Nanobody substitutions against a phage Gp37/Gp68 family protein

The target is a bacterial phage Gp37/Gp68 family protein, with this sequence: MSTKIEWTTETWNPVTGCTQLSAGCANCYAKTIALQMQKNGVRKYMNGFTVTMHEYTLNMPRLLREPSFIFVCSMSDLFHKDVPFEFIDKVMAVIRSTPRHTYQILTKRAERMAEYFATRAIPANVWLGVTVEVPSVKYRIDCLRNLPASIRFLSCEPLVEDLGELDLTNIDWVIVGGEHAINARPMKEEWVLSIKEQAEKQGALFFFKQWGSIGSDGVYRSVERNGSELQGKTYKAMTTVNRHTLFG

The starting binder is a nanobody, numbered sequentially along its chain: QVQLVESGGGLVQAGASLRLSCAASGSTKEFRLGVVGWYRQAPGKQRELVAAINNDSGITNYADSVKGRFTISRDRAKNMVYLQMNSLKPEDTAVYYCNFALFILGDVRKSWGQGTQVTVSS

Co-folded model of the target and the binder:
């Protein structure tokens, strides 16, 4: 039994697998890892990157006695078309039963997320976010901004194009990061600084996570070596994320 | 990055009360999105978490050794977190540190204050 009262960070993957939706998906880190786990014989990934629901994992957050921040479906998308609303209901029931935890849910399926919550309350302990990697998916912000979640956030990761003008009305938090992949696409500092300026002007928190596999100098290195320094300031992401935790 | 400054420490007798304050500056909007914890470290001992509050939800957690005596609270408008310490005992003597943790999609970033001394005599 843990005697710690500290909030911890955890991942929870009752769904694994996804399908490519946009240009931002081309070098999907989750796909690479899922196929590696499949080759290694890991049970949860026996179907590789095919969308799979894992009902046996639904109880996991209840077993976390101490309060946690839980990233939901870190290797998939809870709102994928092949995930029935009935299964999402089971996920939400677990979330509601564990108010000590805060759940961070990120989706590229912003319209389906909005459809799901059109007739269902958003649990008070859920933070909702959408992925915005390129300008063509900025409409996802419009799907999110008026949902009554405690926190609404954007993940501009991987940031693979200049996003141009952003309307951040009702957006609380903008996270920016570069691509982590063997064939990573470089992220330009000017794209990052544009997002930072717009977030600050519109009252959203800006967080720079990391450069990814291509550094600010254009050189391929480990994500840790390329770091998280922007204009001489460090917006350090904790890079100690356990690979087993991410895949759990 | 959030900068944290503790205050309110001092020397008191057993049974007395103190109120510690943790003030946030710099990137204060992120303060709302994270967890503030009070840790303490007595000489020769490891730093231990005493109380924590999720600054967004207001949910709190306490070490068993302080339940019923200590209360953590927040004032989000002032970017302040407080630790009300009642019925102080000599074993509460320690340097008390404020900590802020921001949780970012499976990662965490932490910031620490410099600490404030609490000494409980007798």
């Amino acid at each position: 039994m843990s005697t710690k009262i500290e909030w911890t960070t955890e991942t929870w993957n009752p769904v694994t697998g996804c399908t490519q939706l946009s240009a931002g998906c081309a070098n999907c880190y989750a796909k690479t890892i899922a196929l590696q786990m499949q080759k290694n014989g890991v049970r949860k990934y026996m179907n590789g990157f095919t969308v799979t629901m894992h009902e046996y994992t639904l109880n996991m957050p209840r077993l976390l006695r101490e309060p946690s921040f839980i990233f939901v479906c870190s290797m998939s998308d809870l709102f994928h078309k092949d995930v029935p609303f009935e299964f999402i209901d089971k996920v939400m029931a677990v979330i509601r039963s564990t108010p000590r935890h805060t759940y961070q849910i990120l989706t590229k399926r912003a319209e389906r997320m909005a459809e799901y919550f059109a007739t269902r309350a958003i649990p008070a302990n859920v933070w909702l976010g959408v992925t915005v990697e390129v300008p063509s998916v900025k409409y996802r912000i419009d799907c999110l901004r008026n949902l009554p979640a405690s926190i609404r956030f954007l993940s501009c990761e991987p940031l693979v194009e200049d996003l141009g003008e952003l309307d951040l009305t009702n957006i609380d938090w903008v996270i920016v990061g570069g691509e982590h992949a063997i064939n990573a696409r470089p992220m330009k500092e000017e794209w990052v600084l544009s997002i930072k300026e717009q977030a600050e002007k519109q009252g959203a928190l800006f967080f720079f996570k990391q450069w990814g596999s291509i550094g600010s100098d254009g050189v391929y290195r480990s994500v840790e070596r390329n770091g998280s320094e922007l204009q001489g300031k460090t917006y350090k992401a904790m890079t100690t994320v356990n690979r087993h935790t991410l895949f759990g | 990055q959030v900068q944290l400054v503790e205050s309110g420490g001092g020397l008191v007798q057993a049974g007395a009360s103190l109120r510690l304050s943790c003030a946030a500056s710099g990137s204060t909007k992120e303060f709302r999105l994270g967890v503030v914890g009070w840790y303490r470290q007595a000489p020769g001992k490891q730093r231990e978490l005493v109380a924590a509050i999720n600054n967004d939800s207001g949910i709190t957690n306490y070490a068993d050794s302080v339940k019923g005596r200590f209360t953590i609270s927040r004032d989000r408008a002032k970017n302040m977190v407080y630790l009300q310490m009642n019925s102080l005992k000599p074993e509460d003597t320690a340097v008390y540190y404020c900590n802020f943790a921001l949780f970012i999609l499976g990662d965490v970033r932490k910031s620490w204050g410099q600490g404030t001394q609490v000494t409980v005599s007798s």

All structures and effects here come from comparing computed models of the interface, and none is measured.

1. Problem: With the starting design as the template, what does Asp107→Glu in the binder's CDR3 do? Solution: Predicted stability is essentially unchanged. Asp107 only grazes the target's Thr9, Lys209 and Val241, whereas the longer Glu rests against Lys209 without forming a salt bridge. Binder Leu33 also loses contact with target Leu205, which may offset any gain. The template stays.

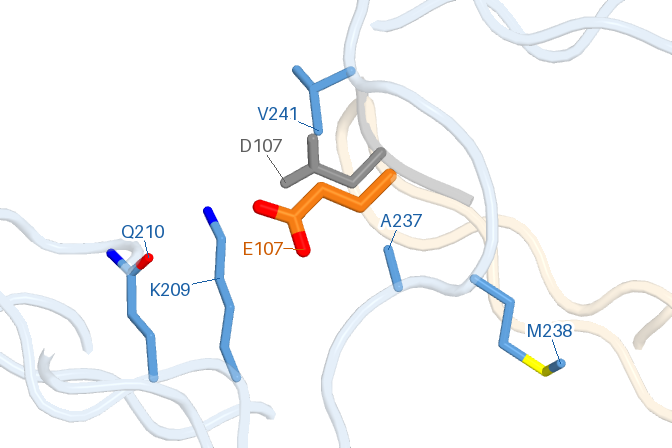
Asp107→Glu near target Lys209, Met238 and Val241, with the old side chain gray, the new one orange and target residues blue. Throughout, dashed lines are the polar contacts of just the one model drawn; the description keeps to bonds found in a majority of the models.

2. Problem: What if the same binder position takes an aromatic ring, Asp107→Tyr? Solution: This is predicted to stabilize the complex. Tyr lies against the target's Lys209, Met238 and Thr240, although binder Leu105 stops packing against target Gln104. A larger, uncharged side chain probably covers this loop surface better than the short Asp. The Tyr107 design becomes the template.

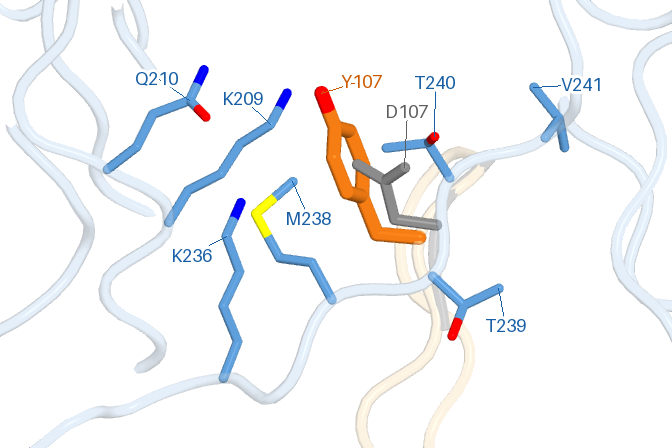
Asp107→Tyr beside target Lys209, Met238 and Thr240.

3. Problem: How does lengthening an amide in CDR2, Asn54→Gln, affect the complex? Solution: The prediction is about level with the template. Gln keeps Asn's contact with target Trp7 and also reaches target Phe69, while binder Asp56 gains a hydrogen bond to target Ser150. These additions bring no clear benefit, so Asn54 is retained.

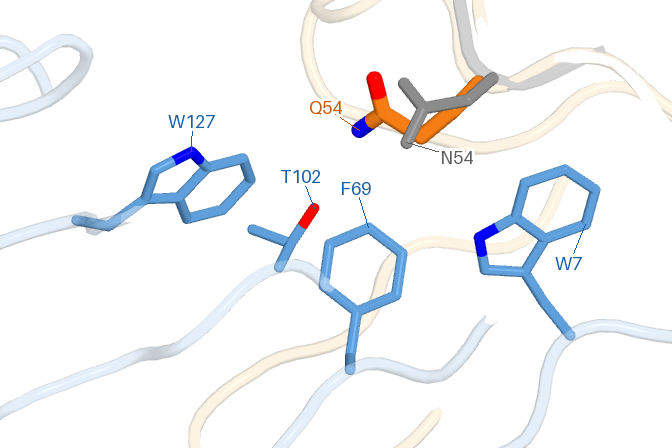
Asn54→Gln with target Trp7, Phe69, Thr102 and Trp127.

4. Problem: What follows from Val108→Trp in CDR3? Solution: The substitution is predicted to destabilize the complex greatly. Val108 touches the target's Thr9 and Thr239, and its backbone hydrogen-bonds to that of Thr239. Trp keeps the packing and adds target Phe69, but the backbone bond disappears. Binder Phe103 gains target Val241, yet both it and Asn61 leave target Trp7, and binder Tyr39 loses its hydrogen bond to target Glu6. The bulky indole seems to crowd the surrounding interface, and it is discarded.

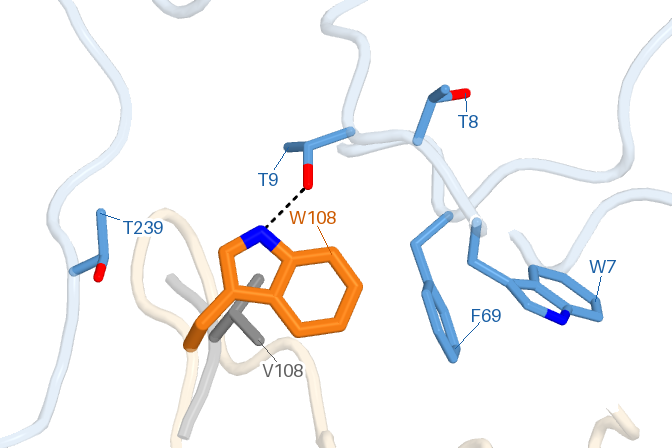
Val108→Trp among target Trp7, Thr9, Phe69 and Thr239.

5. Problem: How does an aliphatic side chain compare with the ring in Tyr107→Leu? Solution: Modelled stability hardly moves. Leu still leans on target Lys209 but gives up Met238 and Thr240, suggesting that those contacts are dispensable. Glu also touched Lys209 in trial 1 without improving on Asp, so contacts alone do not fully explain this position. The template keeps Tyr107.

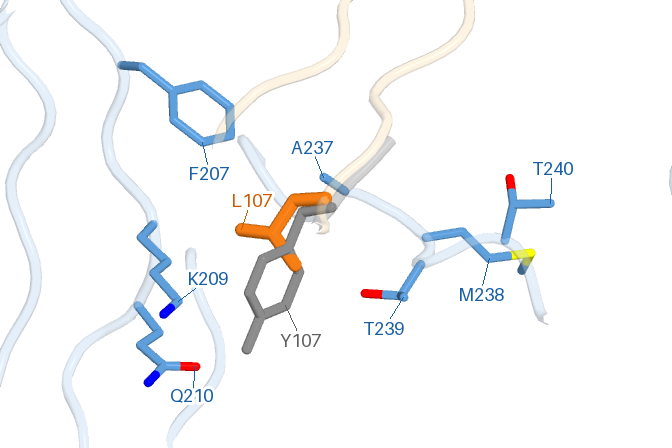
Tyr107→Leu near target Lys209, Met238 and Thr240.

6. Problem: What is the joint effect of Ala52→Val/Val108→Asn/Arg109→Val, spanning CDR2 and CDR3? Solution: Together they are predicted to destabilize the complex. Val52 meets target Trp7 just as Ala does. Asn108 loses the packing on target Thr9 and the backbone bond to Thr239, merely brushing Met238 and Thr239. Val109 holds target Phe207 but lacks Arg's reach to Tyr235 and Lys236. Binder Asn61 also loses its hydrogen bond to the target's Ile5 backbone and its contact with Trp7. No one substitution can be blamed, and none is kept.

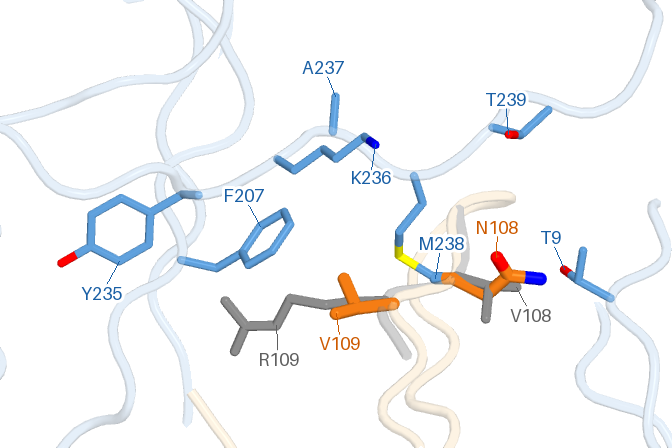
Val108→Asn/Arg109→Val with target Thr9, Phe207, Tyr235, Lys236 and Thr239.

7. Problem: What does an extra methylene do in CDR2, with Asp56→Glu? Solution: The model predicts that it stabilizes the complex. In the template, Asp56 sits at the limit of contact with the target's Trp127 and Ser150. Glu packs against Trp127 and hydrogen-bonds to Ser150, and binder Asn54 gains a hydrogen bond to target Thr102. With the charge unchanged, better reach is the likely explanation. Glu56 joins Tyr107 in the new template.

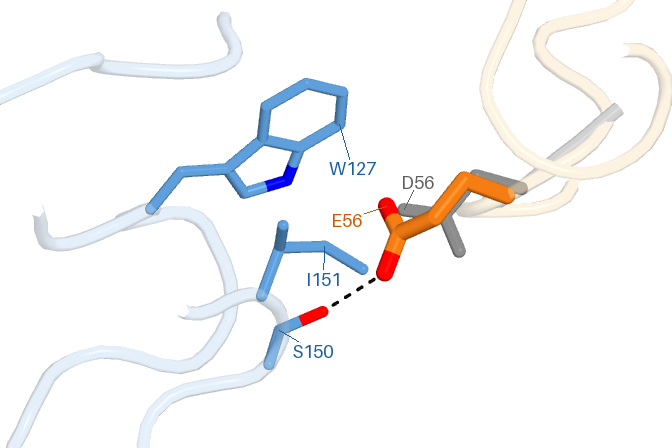
Asp56→Glu facing target Trp127, Ser150 and Ile151.

8. Problem: How does the complex respond to a charge reversal in CDR3, Arg109→Glu? Solution: Destabilization is the predicted result. Arg109 lies against target Phe207, while Glu makes only glancing contact with Phe207 and Tyr235. The hydrogen bond from binder Asn54 to target Thr102 is lost as well. A long, cationic side chain plausibly suits an aromatic surface better than a shorter carboxylate does. Arg109 stays.

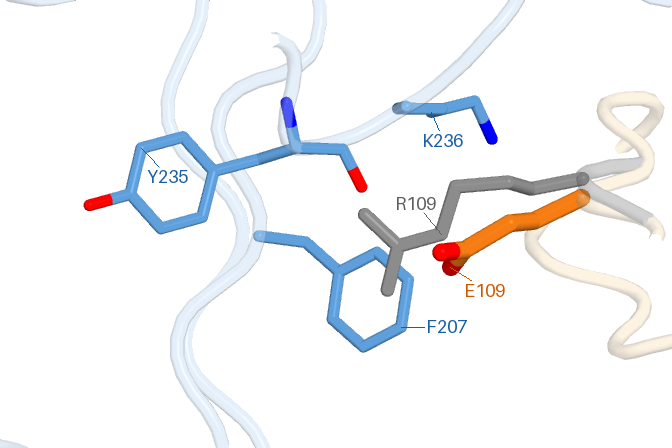
Arg109→Glu near target Phe207, Tyr235 and Lys236.

9. Problem: What happens when all three CDRs change through Val36→Ile/Asn54→Gln/Tyr107→Glu? Solution: The combination is predicted to stabilize the complex. Neither Val nor Ile at binder position 36 contacts the target consistently. Gln54 keeps the target's Trp7 and the hydrogen bond to Thr102 while adding Phe69. Glu107 trades Tyr's packing on target Lys209 and Thr239 for a salt bridge with Lys209. Binder Arg32 gains a salt bridge to target Asp172, and binder Leu33 picks up target Trp127 as Glu56 releases it. Gln54 and Glu107 each made little difference alone in earlier templates, so context may matter, and the credit cannot be divided. All three enter the template.

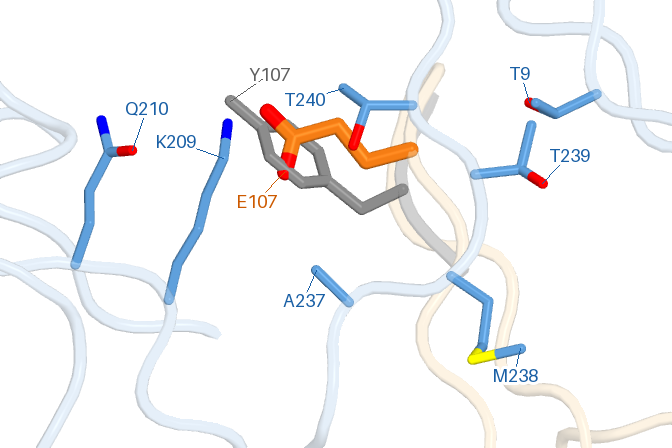
Tyr107→Glu beside target Lys209, Met238, Thr239 and Thr240.

10. Problem: What comes of placing a neutral amide in CDR3 with Glu107→Asn? Solution: This substitution is predicted to destabilize the complex. Shorter and uncharged, Asn cannot keep the salt bridge to target Lys209 and settles against Met238 instead. Binder Asn61 also loses its hydrogen bond to target Glu66. Since uncharged Tyr and Leu served earlier, losing touch with Lys209 may matter as much as losing the charge. Glu107 remains.

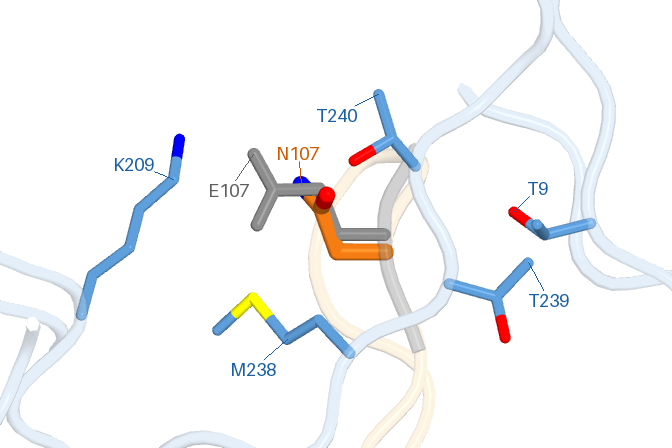
Glu107→Asn with target Lys209, Met238 and Thr240.

11. Problem: How does an aromatic ring fare in CDR2, with Gln54→Phe? Solution: It is predicted to destabilize the complex severely. Phe keeps the target's Trp7 and Phe69 and adds Pro67 and Ser68, but it cannot hydrogen-bond to Thr102, and the binder shifts position. Binder Ile59 and Asn61 now meet target Pro67, and Glu56 regains Trp127. In exchange, binder Arg32 loses its salt bridge to target Asp172, Leu33 leaves target Leu205, and Tyr39 loses its bond to target Glu6. The rigid ring appears to fit only by displacing the binder, so Gln54 is kept.

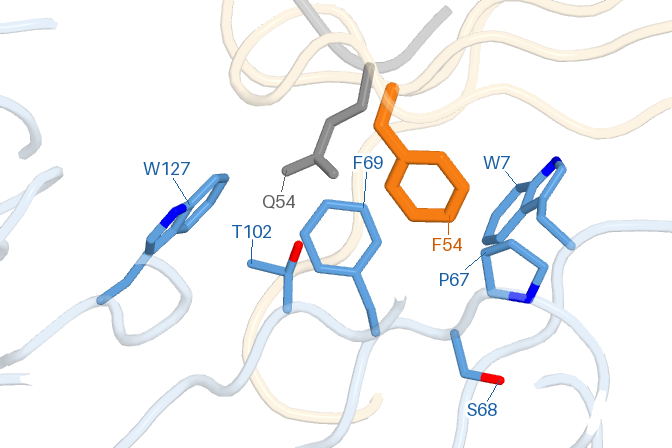
Gln54→Phe among target Trp7, Pro67, Ser68, Phe69 and Thr102.

12. Problem: What does Thr60→Met, also in CDR2, do to the complex? Solution: No appreciable change is predicted. Both Thr and Met only skim target Trp7, so this side chain probably contributes little to the interface. The template retains Thr60.

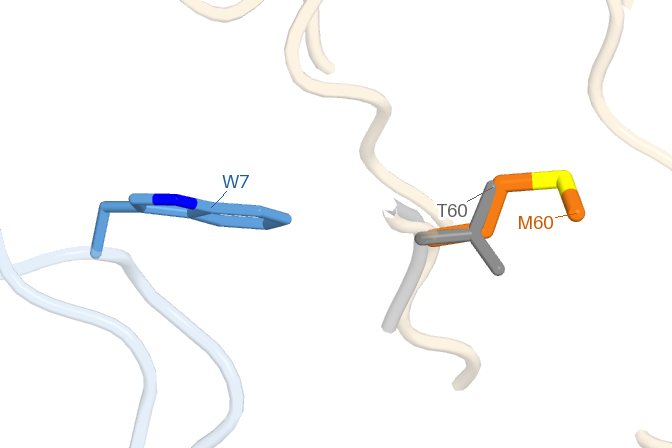
Thr60→Met near target Trp7.

13. Problem: Where does Ile59→Leu/Arg109→Asn/Lys110→Tyr, in CDR2 and CDR3, leave the design? Solution: The set is predicted to destabilize the complex. Leu59 preserves Ile's contacts with target Trp7 and Arg100. In this template, Arg109 lies along the target's Phe207, Tyr235 and Ala237 and hydrogen-bonds to the Lys209 backbone. Asn instead bonds to the backbone of Tyr235 and Ala237 and touches Lys236, abandoning Phe207. Tyr110 loosens Lys's hold on target Met238. Binder Lys29 gains target Leu205 and Glu107 forms a salt bridge with target Lys236, but binder Tyr39 leaves target Glu6 and Asn61 loses its bond to target Ile5. The losses seem to outweigh the gains, though their source is not isolated. The template is unchanged.

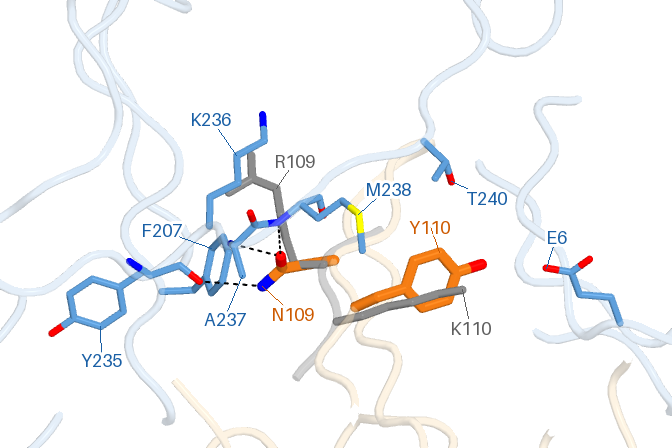
Arg109→Asn/Lys110→Tyr with target Glu6, Phe207, Tyr235, Ala237 and Met238.

14. Problem: What results from Leu33→His/Leu105→Met/Lys110→Arg, in CDR1 and CDR3? Solution: These are predicted to destabilize the complex sharply. Leu33 nestles among the target's Trp127, Ile151, Trp173 and Leu205. His keeps Ile151 and Trp173, hydrogen-bonding to the latter, but loses the others. Met105 retains target Phe71, Phe153 and the backbone bond to Gln104, while exchanging Gln104 packing for Ser155. Arg110 touches target Met238 as Lys does. Binder Glu30, Ile104 and Glu107 gain packing, but Arg32 loses its salt bridge to target Asp172 and Phe103 leaves target Thr9. Polar His in a hydrophobic patch is a plausible cause, though it is not tested alone. None is carried forward.

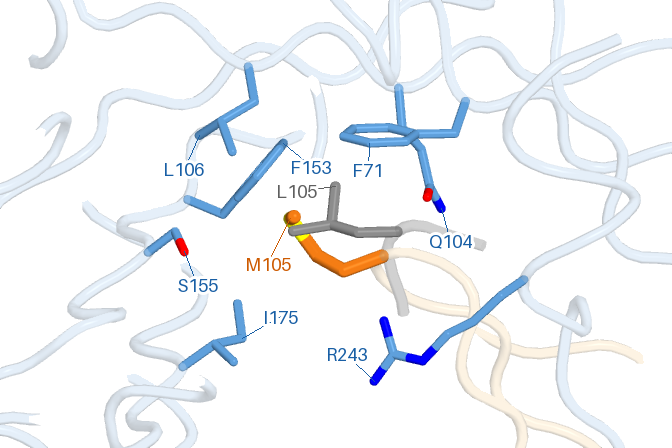
Leu105→Met among target Phe71, Gln104, Phe153 and Ser155.

15. Problem: What is the effect of a long, nonpolar side chain in CDR3, Arg109→Met? Solution: The model expects it to destabilize the complex. Met keeps the target's Phe207 and Ala237 but loses Tyr235 and cannot make Arg's hydrogen bond to the Lys209 backbone. Nonpolar packing alone seems insufficient to replace Arg's reach and guanidinium group. Arg109 is retained.

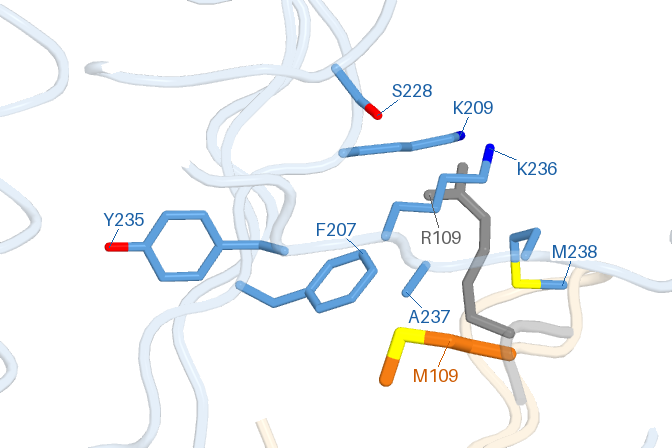
Arg109→Met beside target Phe207, Lys209, Tyr235 and Ala237.

The best design comes from trial 9 and differs from the start by Val36→Ile/Asn54→Gln/Asp56→Glu/Asp107→Glu. It is predicted to form a much more stable complex, with a confidently modelled interface.

Its sequence is: QVQLVESGGGLVQAGASLRLSCAASGSTKEFRLGVIGWYRQAPGKQRELVAAIQNESGITNYADSVKGRFTISRDRAKNMVYLQMNSLKPEDTAVYYCNFALFILGEVRKSWGQGTQVTVSS

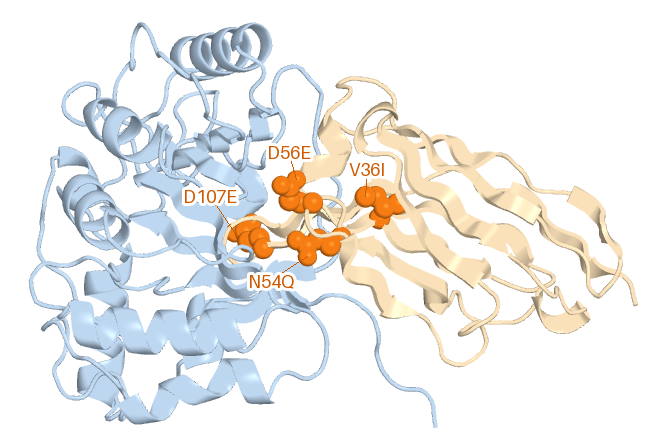
The final complex, with the target pale blue, the binder pale orange and side chains that differ from the start as orange spheres.

For this target, the predictions favor hydrophobic side chains against its strands. Binder Leu102, Phe103, Ile104 and Leu105 cover target Phe69, Phe71, Phe153, Trp173, Ile175 and Phe207, with backbone hydrogen bonds to target Gln104, and binder Leu33 fills the patch between target Trp127 and Leu205. Binder Val35, Ala52, Gln54, Ile59 and Asn61 surround target Trp7, while framework Tyr39 and Leu49 hold target Glu6. Many of these positions are never varied, so their roles are inferred from the models.

Around that core, the predictions favor polar side chains with enough reach: binder Gln54 for target Thr102, Glu56 for Ser150, Arg32 for Asp172, and Arg109 for Phe207 and the Lys209 backbone. Binder position 107 does best when it engages target Lys209, by packing or a salt bridge, and position 60 tolerates Thr or Met. The predictions argue against bulky aromatics at binder positions 54 and 108, Asn at 107 and replacements for Arg109, and less certainly against a polar residue at 33. New local contacts are a poor trade when they disturb the hold on the target's Ile5, Glu6 and Trp7.